The target was a phosphotyrosine protein phosphatase I domain-containing protein from Alphaproteobacteria.

Target sequence: MRILFVCGRARARSPTAEQIFARLPGIETASAGVSPDADEPVDADHLTWAEIVVVMERAHRRKLMRRFGAALRGTRLVCLDIPDVHDFMAPALVALLDARAGRFLPR

Starting minibinder: REYSPDELAEFERDFSELVRTSVPDFDRLDGPLAEEAREVAARHRARKAAGEPPSIEDFMAFRRIVQRARRRGLIR

In silico complex, binder last:
């Protein structure tokens, strides 16, 4: 199962999710950002690779749909509603990601 | 942000393990992605040898390089 985590700049929320869920058996993770100055800008290769795309905010979903709408029609897209107030691997962020993992993890 | 000593120790271990398991694949490759991987890995090894804390920025950069190479089918 290939999961792409997307936030704004790919510095905190999506890299944290990538880190903690990569440890699960049968799961491969990546992280990217929708901002033009993201450390790992999202591109078509990310979206072709991903079986599930998980965004942190509704605004991220809107930006992805605007830029890649046709490519995303068959792709499951999930929003976690996690605000941009956490640093990389912050314990509160890890707890939120774990609490909301049921929205995207396979059974 | 400031990381606790336990968090830094975990980052150092994770970074070192990723370097250990991926650098042999990069050593078999030519090109700018493999060269960047080797350069970042060398920086990490030098910091570790000097007793310095891990660079979180370099850890995240190395993860991006590894993931990019895996997506392209260049490494396992």

All the structures and binding effects here were predicted, not measured.

## Round 1

We began with p.Glu10Asp + p.Phe11Leu + p.Arg63Tyr. The binder's Glu10 had formed a salt bridge with target Arg23, Phe11 had rested against target Phe88 and Met89, and Arg63 had hydrogen-bonded to the target's Gln19 and Pro15 backbone. This variant was dropped, with far worse predicted binding. It could not be placed reliably, and no single mutation could be blamed.

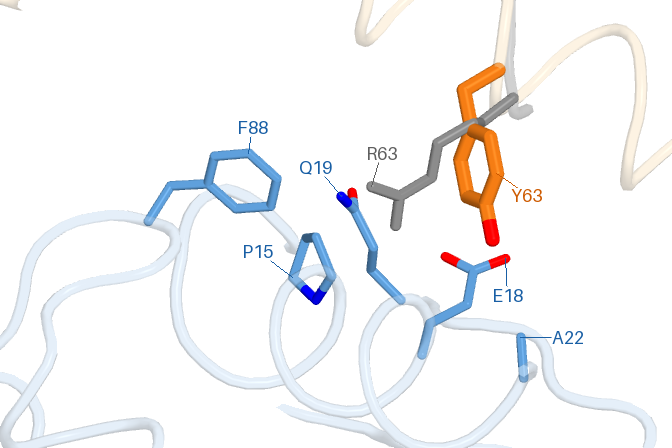
The site of p.Arg63Tyr, with the old side chain gray, the new one orange and target residues, including Pro15 and Gln19, blue. Each close-up shows one of several predicted models, with close polar atoms joined by dashes; some don't hold up in repeat predictions, and the text doesn't count them.

## Round 2

Next, p.Arg71His changed a residue in the binder's third helix that had salt-bridged target Glu40, hydrogen-bonded to target His46 and leaned on target Trp49. Judged against the baseline, it greatly diminished predicted binding. No dependable complex emerged. Histidine, shorter and mostly neutral, probably could not preserve the charge pairing.

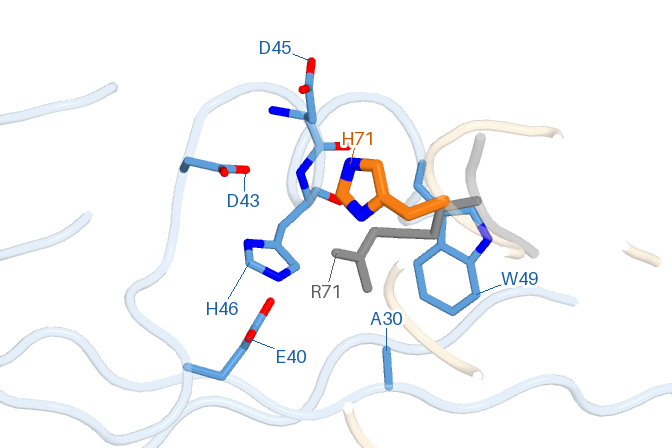
The p.Arg71His mutation beside target Glu40, His46 and Trp49.

## Round 3

With p.Arg13Ala + p.Leu18Arg + p.Asp25Gln, we moved to first-helix residues that had no lasting target contact. The variant was a better predicted binder than the baseline and replaced it. Binder Arg18 just grazed target Gln19, and the other two stayed unengaged, so their contacts did not explain the gain.

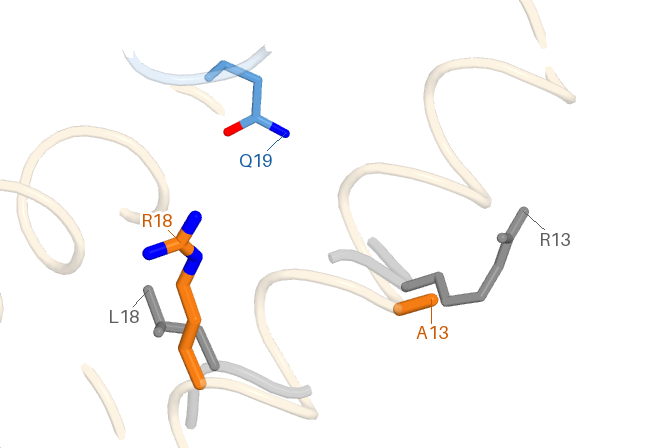
The p.Leu18Arg and p.Arg13Ala mutations with target Gln19.

## Round 4

Then came p.Tyr3Leu + p.Met60Leu + p.Arg68His. Tyr3, in the binder's opening loop, had hydrogen-bonded to the backbone of target Phe88. On the third helix, Met60 had nestled against target Arg11, Pro15 and Phe88, and Arg68 had salt-bridged target Glu40. This one was discarded, as it was expected to bind far worse. Its placement was uncertain, though losing the hydrogen bond or salt bridge may have mattered.

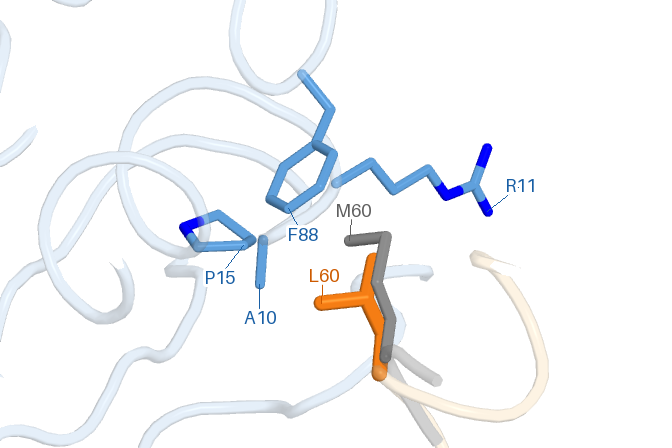
The p.Met60Leu mutation among target Arg11, Pro15 and Phe88.

## Round 5

The set p.Arg63Asn + p.Gln67Leu + p.Arg71Leu ran along the third helix. Binder Arg63 had by now added a salt bridge with target Glu18, Gln67 had lain against target Ala30, and Arg71 had held target Glu40, His46 and Trp49. Against the baseline, the set diminished modelled binding. Asn63 only brushed target Gln19, while both leucines still packed against the target. That packing apparently could not replace the lost polar bonds.

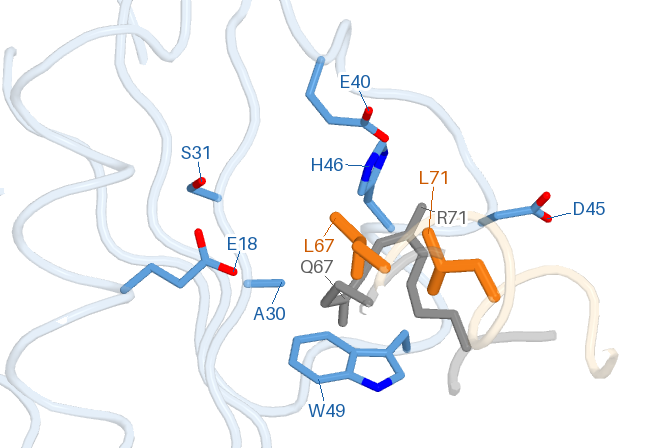
The p.Arg71Leu and p.Gln67Leu mutations near target Ala30, Glu40, His46 and Trp49.

## Round 6

In p.Met60Pro + p.Arg63Gln + p.Gln67Ser, the outgoing residues had covered the target's Arg11, Pro15, Phe88, Glu18, Gln19 and Ala30. The variant was computed to be a far worse binder than the baseline. Pro60 reached only target Phe88, Gln63 hydrogen-bonded to the target backbone, and Ser67 made glancing contact. Proline, which disrupts helices, was a plausible culprit, but its effect was not isolated.

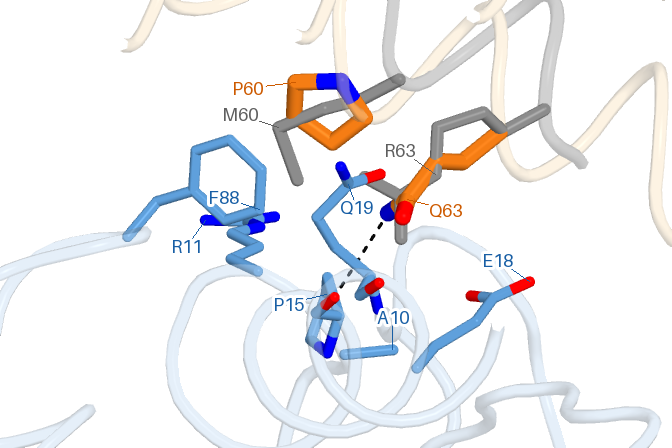
The p.Arg63Gln and p.Met60Pro mutations with target Pro15, Glu18, Gln19 and Phe88.

## Round 7

On its own, p.Tyr3Glu replaced the loop tyrosine that had bonded to the backbone of target Phe88. It was rejected, with much weaker predicted binding. No convincing binding mode was found. Glutamate lacks tyrosine's ring, reach and hydrogen-donating hydroxyl, so the loop may have lost an anchor.

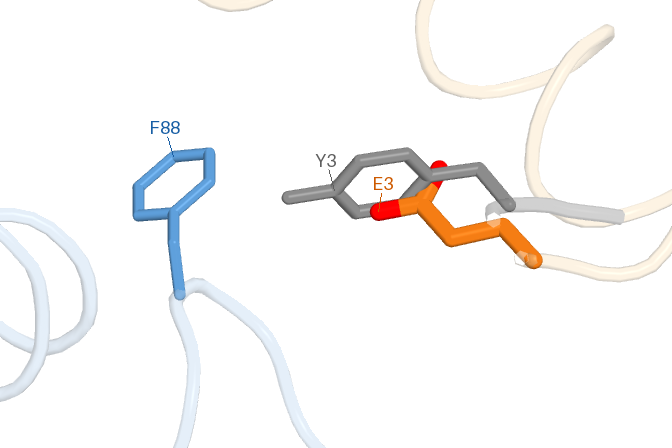
The p.Tyr3Glu mutation next to target Phe88.

## Round 8

The mutation p.Glu10Ala trimmed a first-helix residue that had paired with target Arg23 at the start but had no stable partner in this baseline. By comparison, it conferred essentially no change in predicted binding and was not kept. Alanine made no lasting contact either, although binder Arg18 gained a hydrogen bond to target Gln19. The glutamate seemed dispensable here.

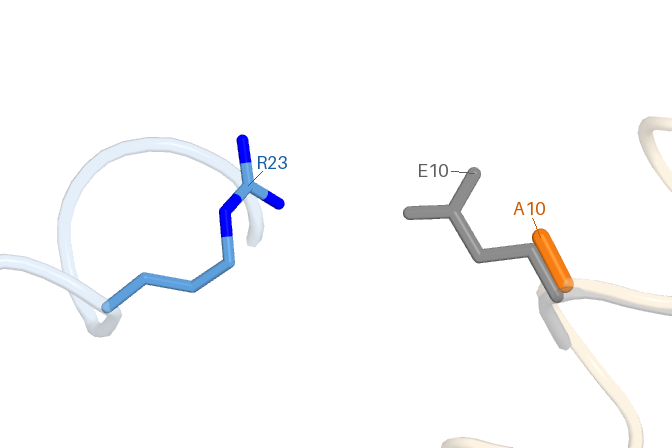
The p.Glu10Ala mutation with target Arg23.

## Round 9

Next, p.Met60Ala shortened the side chain lying against target Arg11, Pro15 and Phe88. The variant was a worse predicted binder than the baseline. Alanine lost that packing, and binder Arg63 lost its salt bridge to target Glu18. A methyl group was probably too small to cover this largely nonpolar patch.

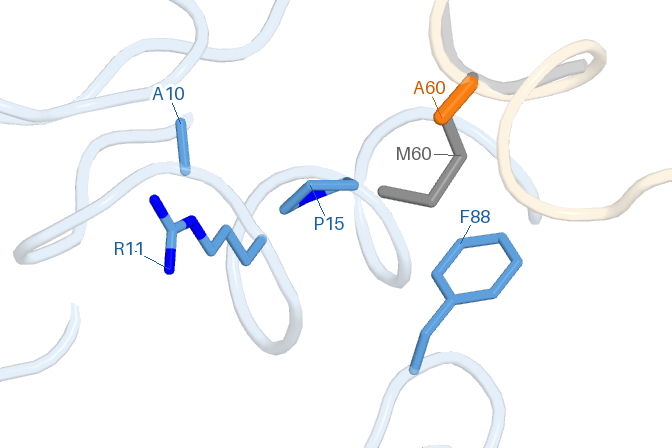
The p.Met60Ala mutation facing target Arg11, Pro15 and Phe88.

## Round 10

The combination p.Tyr3Phe + p.His44Phe + p.Met60Arg changed the tyrosine bonded to target Phe88, a second-helix histidine without steady target contact, and that same methionine. It was dropped, with far poorer modelled binding. With no trustworthy complex, we could only suspect the missing hydroxyl, or the new positive charge near target Arg11.

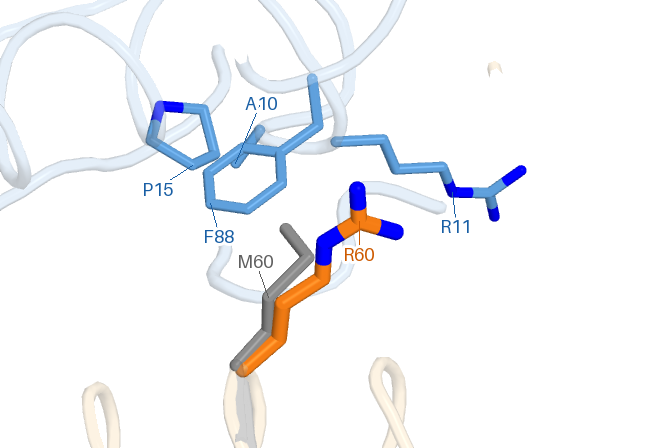
The p.Met60Arg mutation, laid onto the baseline's pose, near target Arg11, Pro15 and Phe88.

## Round 11

We then saw p.Ile56Glu + p.Met60Arg + p.Arg63Pro, all in the third helix. Ile56 had shared target Phe88 with Met60, while Arg63 had engaged target Pro15, Glu18 and Gln19. Judged against the baseline, the set sharply diminished expected binding. The binder shifted, and Pro63 hardly reached the target, although Arg60 kept its packing partners and salt-bridged target Asp39. Helix distortion, or charges on a nonpolar patch, may have outweighed that bridge.

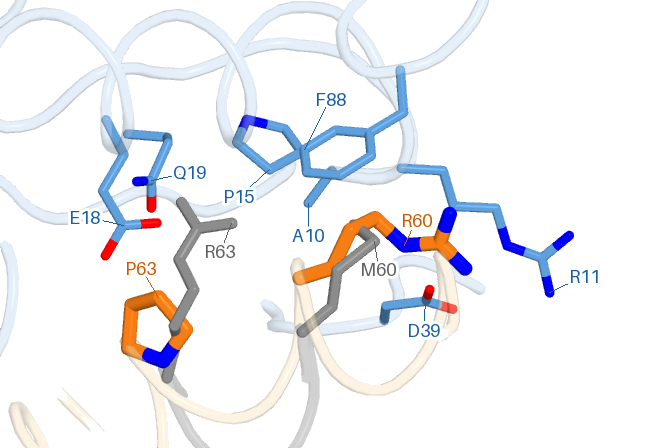
The p.Met60Arg and p.Arg63Pro mutations with target Pro15, Glu18, Gln19, Asp39 and Phe88.

## Round 12

Before p.Arg1Phe + p.Asp14Glu + p.Arg71Met, binder Arg1 had touched the target's Asp87 and Met89 backbone, Asp14 had hydrogen-bonded to target Gln19, and Arg71 had bridged to target Glu40. The variant was modelled as a worse binder than the baseline. Phe1 lay against target Asp87, Ala90 and Pro91, Glu14 skimmed target Gln19, and Met71 retained target His46 and Trp49. Each position lost polar bonds, which new salt bridges from binder Arg68 to target Asp43 and Asp45 apparently did not offset.

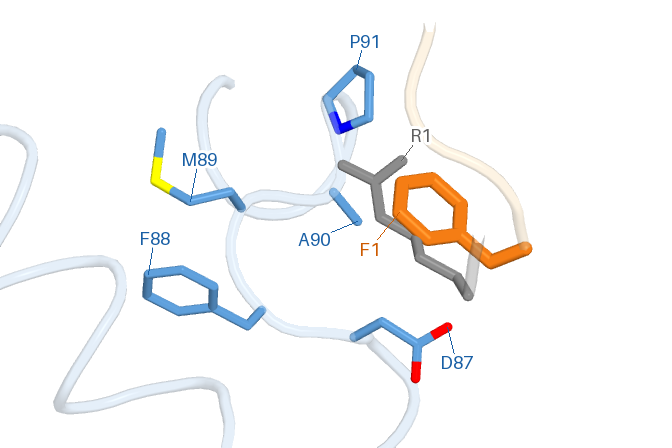
The p.Arg1Phe mutation beside target Asp87, Met89, Ala90 and Pro91.

## Round 13

With p.Arg1Val + p.Arg63Thr + p.Arg68Asn, the arginines facing target Asp87, Glu18 and Glu40, respectively, were replaced. The variant was set aside, with far weaker predicted binding. Its position on the target was unresolved. Removing so much positive charge opposite acidic residues was a possible cause.

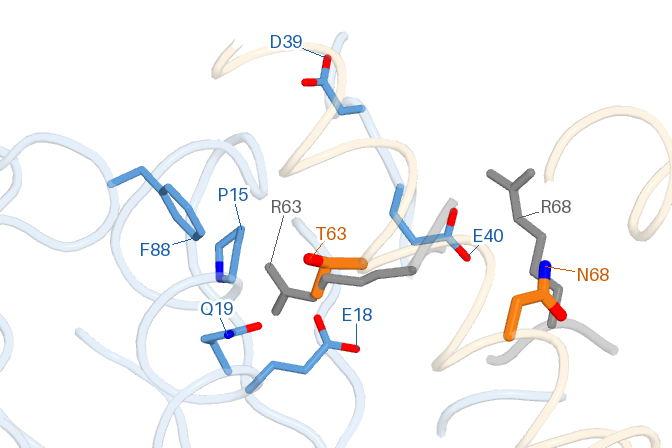
The p.Arg63Thr and p.Arg68Asn mutations near target Glu18, Gln19, Asp39 and Glu40.

## Round 14

Now p.Arg63Gln appeared alone, where arginine had bonded to Pro15, Glu18 and Gln19 on a target helix. Judged against the baseline, it improved predicted binding and was carried forward. Gln63 packed against target Glu18 and hydrogen-bonded to it. Charge was evidently unnecessary here, and a compact amide with enough reach may have fitted better. That also pointed suspicion in round 6 toward the accompanying mutations.

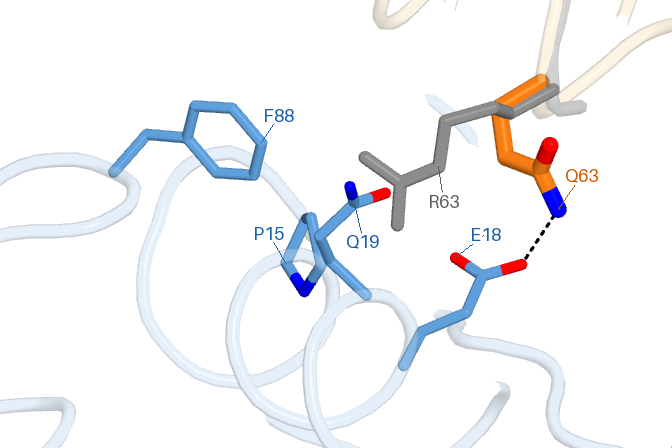
The p.Arg63Gln mutation with target Pro15, Glu18 and Gln19.

## Round 15

In p.Phe11Leu + p.Met60Leu + p.Gln67Ser, the phenylalanine and methionine had both contacted target Phe88, and the glutamine had now hydrogen-bonded to the backbone of target Thr29. The variant was a better predicted binder and became the baseline. Leu60 sat against target Pro15 and Phe88, while Leu11 and Ser67 touched the target only lightly. Binder Gln63 moved its hydrogen bond from target Glu18 to the Pro15 backbone. A closer fit there might have helped, but no mutation could be credited alone.

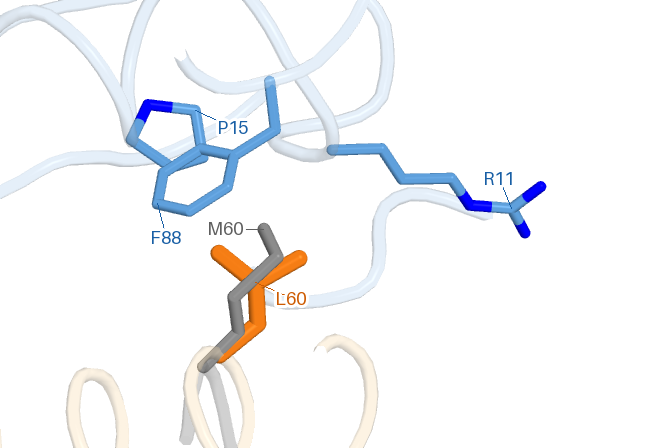
The p.Met60Leu mutation beside target Arg11, Pro15 and Phe88.

## Round 16

The mutation p.Thr21Glu altered a first-helix residue with no persistent target contact. The prediction was no real gain and no real loss, so the baseline stood. Glutamate found no partner either, probably because it lay too far from the target.

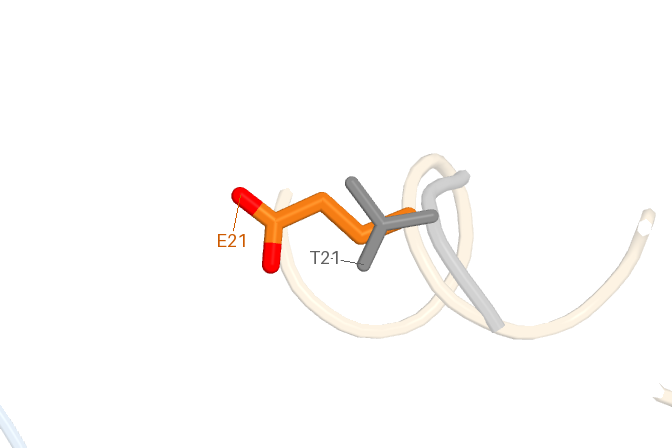
The p.Thr21Glu mutation, with no target residue close enough to draw.

## What the predictions favored

The best design came from round 15 and carried p.Phe11Leu + p.Arg13Ala + p.Leu18Arg + p.Asp25Gln + p.Met60Leu + p.Arg63Gln + p.Gln67Ser. It was predicted to bind far better than the starting design, through a confidently modelled interface.

Final sequence: REYSPDELAELEADFSERVRTSVPQFDRLDGPLAEEAREVAARHRARKAAGEPPSIEDFLAFQRIVSRARRRGLIR

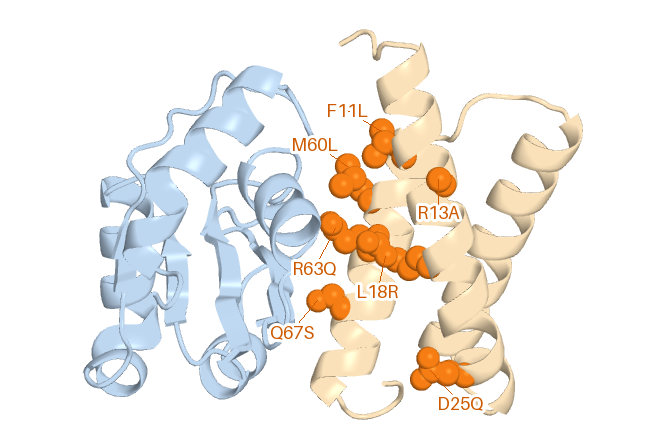
The final complex, with the target pale blue, the binder pale orange and the side chains changed from the start as orange spheres.

So what did this target want? The predictions favored a sizeable nonpolar residue, leucine or methionine, at binder position 60 against target Pro15 and Phe88, with binder Phe59 alongside. At position 63, they preferred glutamine to arginine. Binder Arg64, Arg68 and Arg71 supplied long, positive side chains for target Asp39 and Glu40, although only Arg71 was tested alone.

The favored designs also kept binder Arg1 and Tyr3 bonded to the target's backbone at Met89 and Phe88, with binder Asp14 and Arg18 offering polar groups to target Gln19. Binder positions 10 and 21 tolerated change, and smaller residues were acceptable at 11 and 67.

The predictions argued against alanine at binder position 60, glutamate at 3 and histidine at 71. Less directly, through combined mutations, they discouraged proline in the third helix, charge at 56 or 60, and stripping away the arginines that faced the target's acidic loop.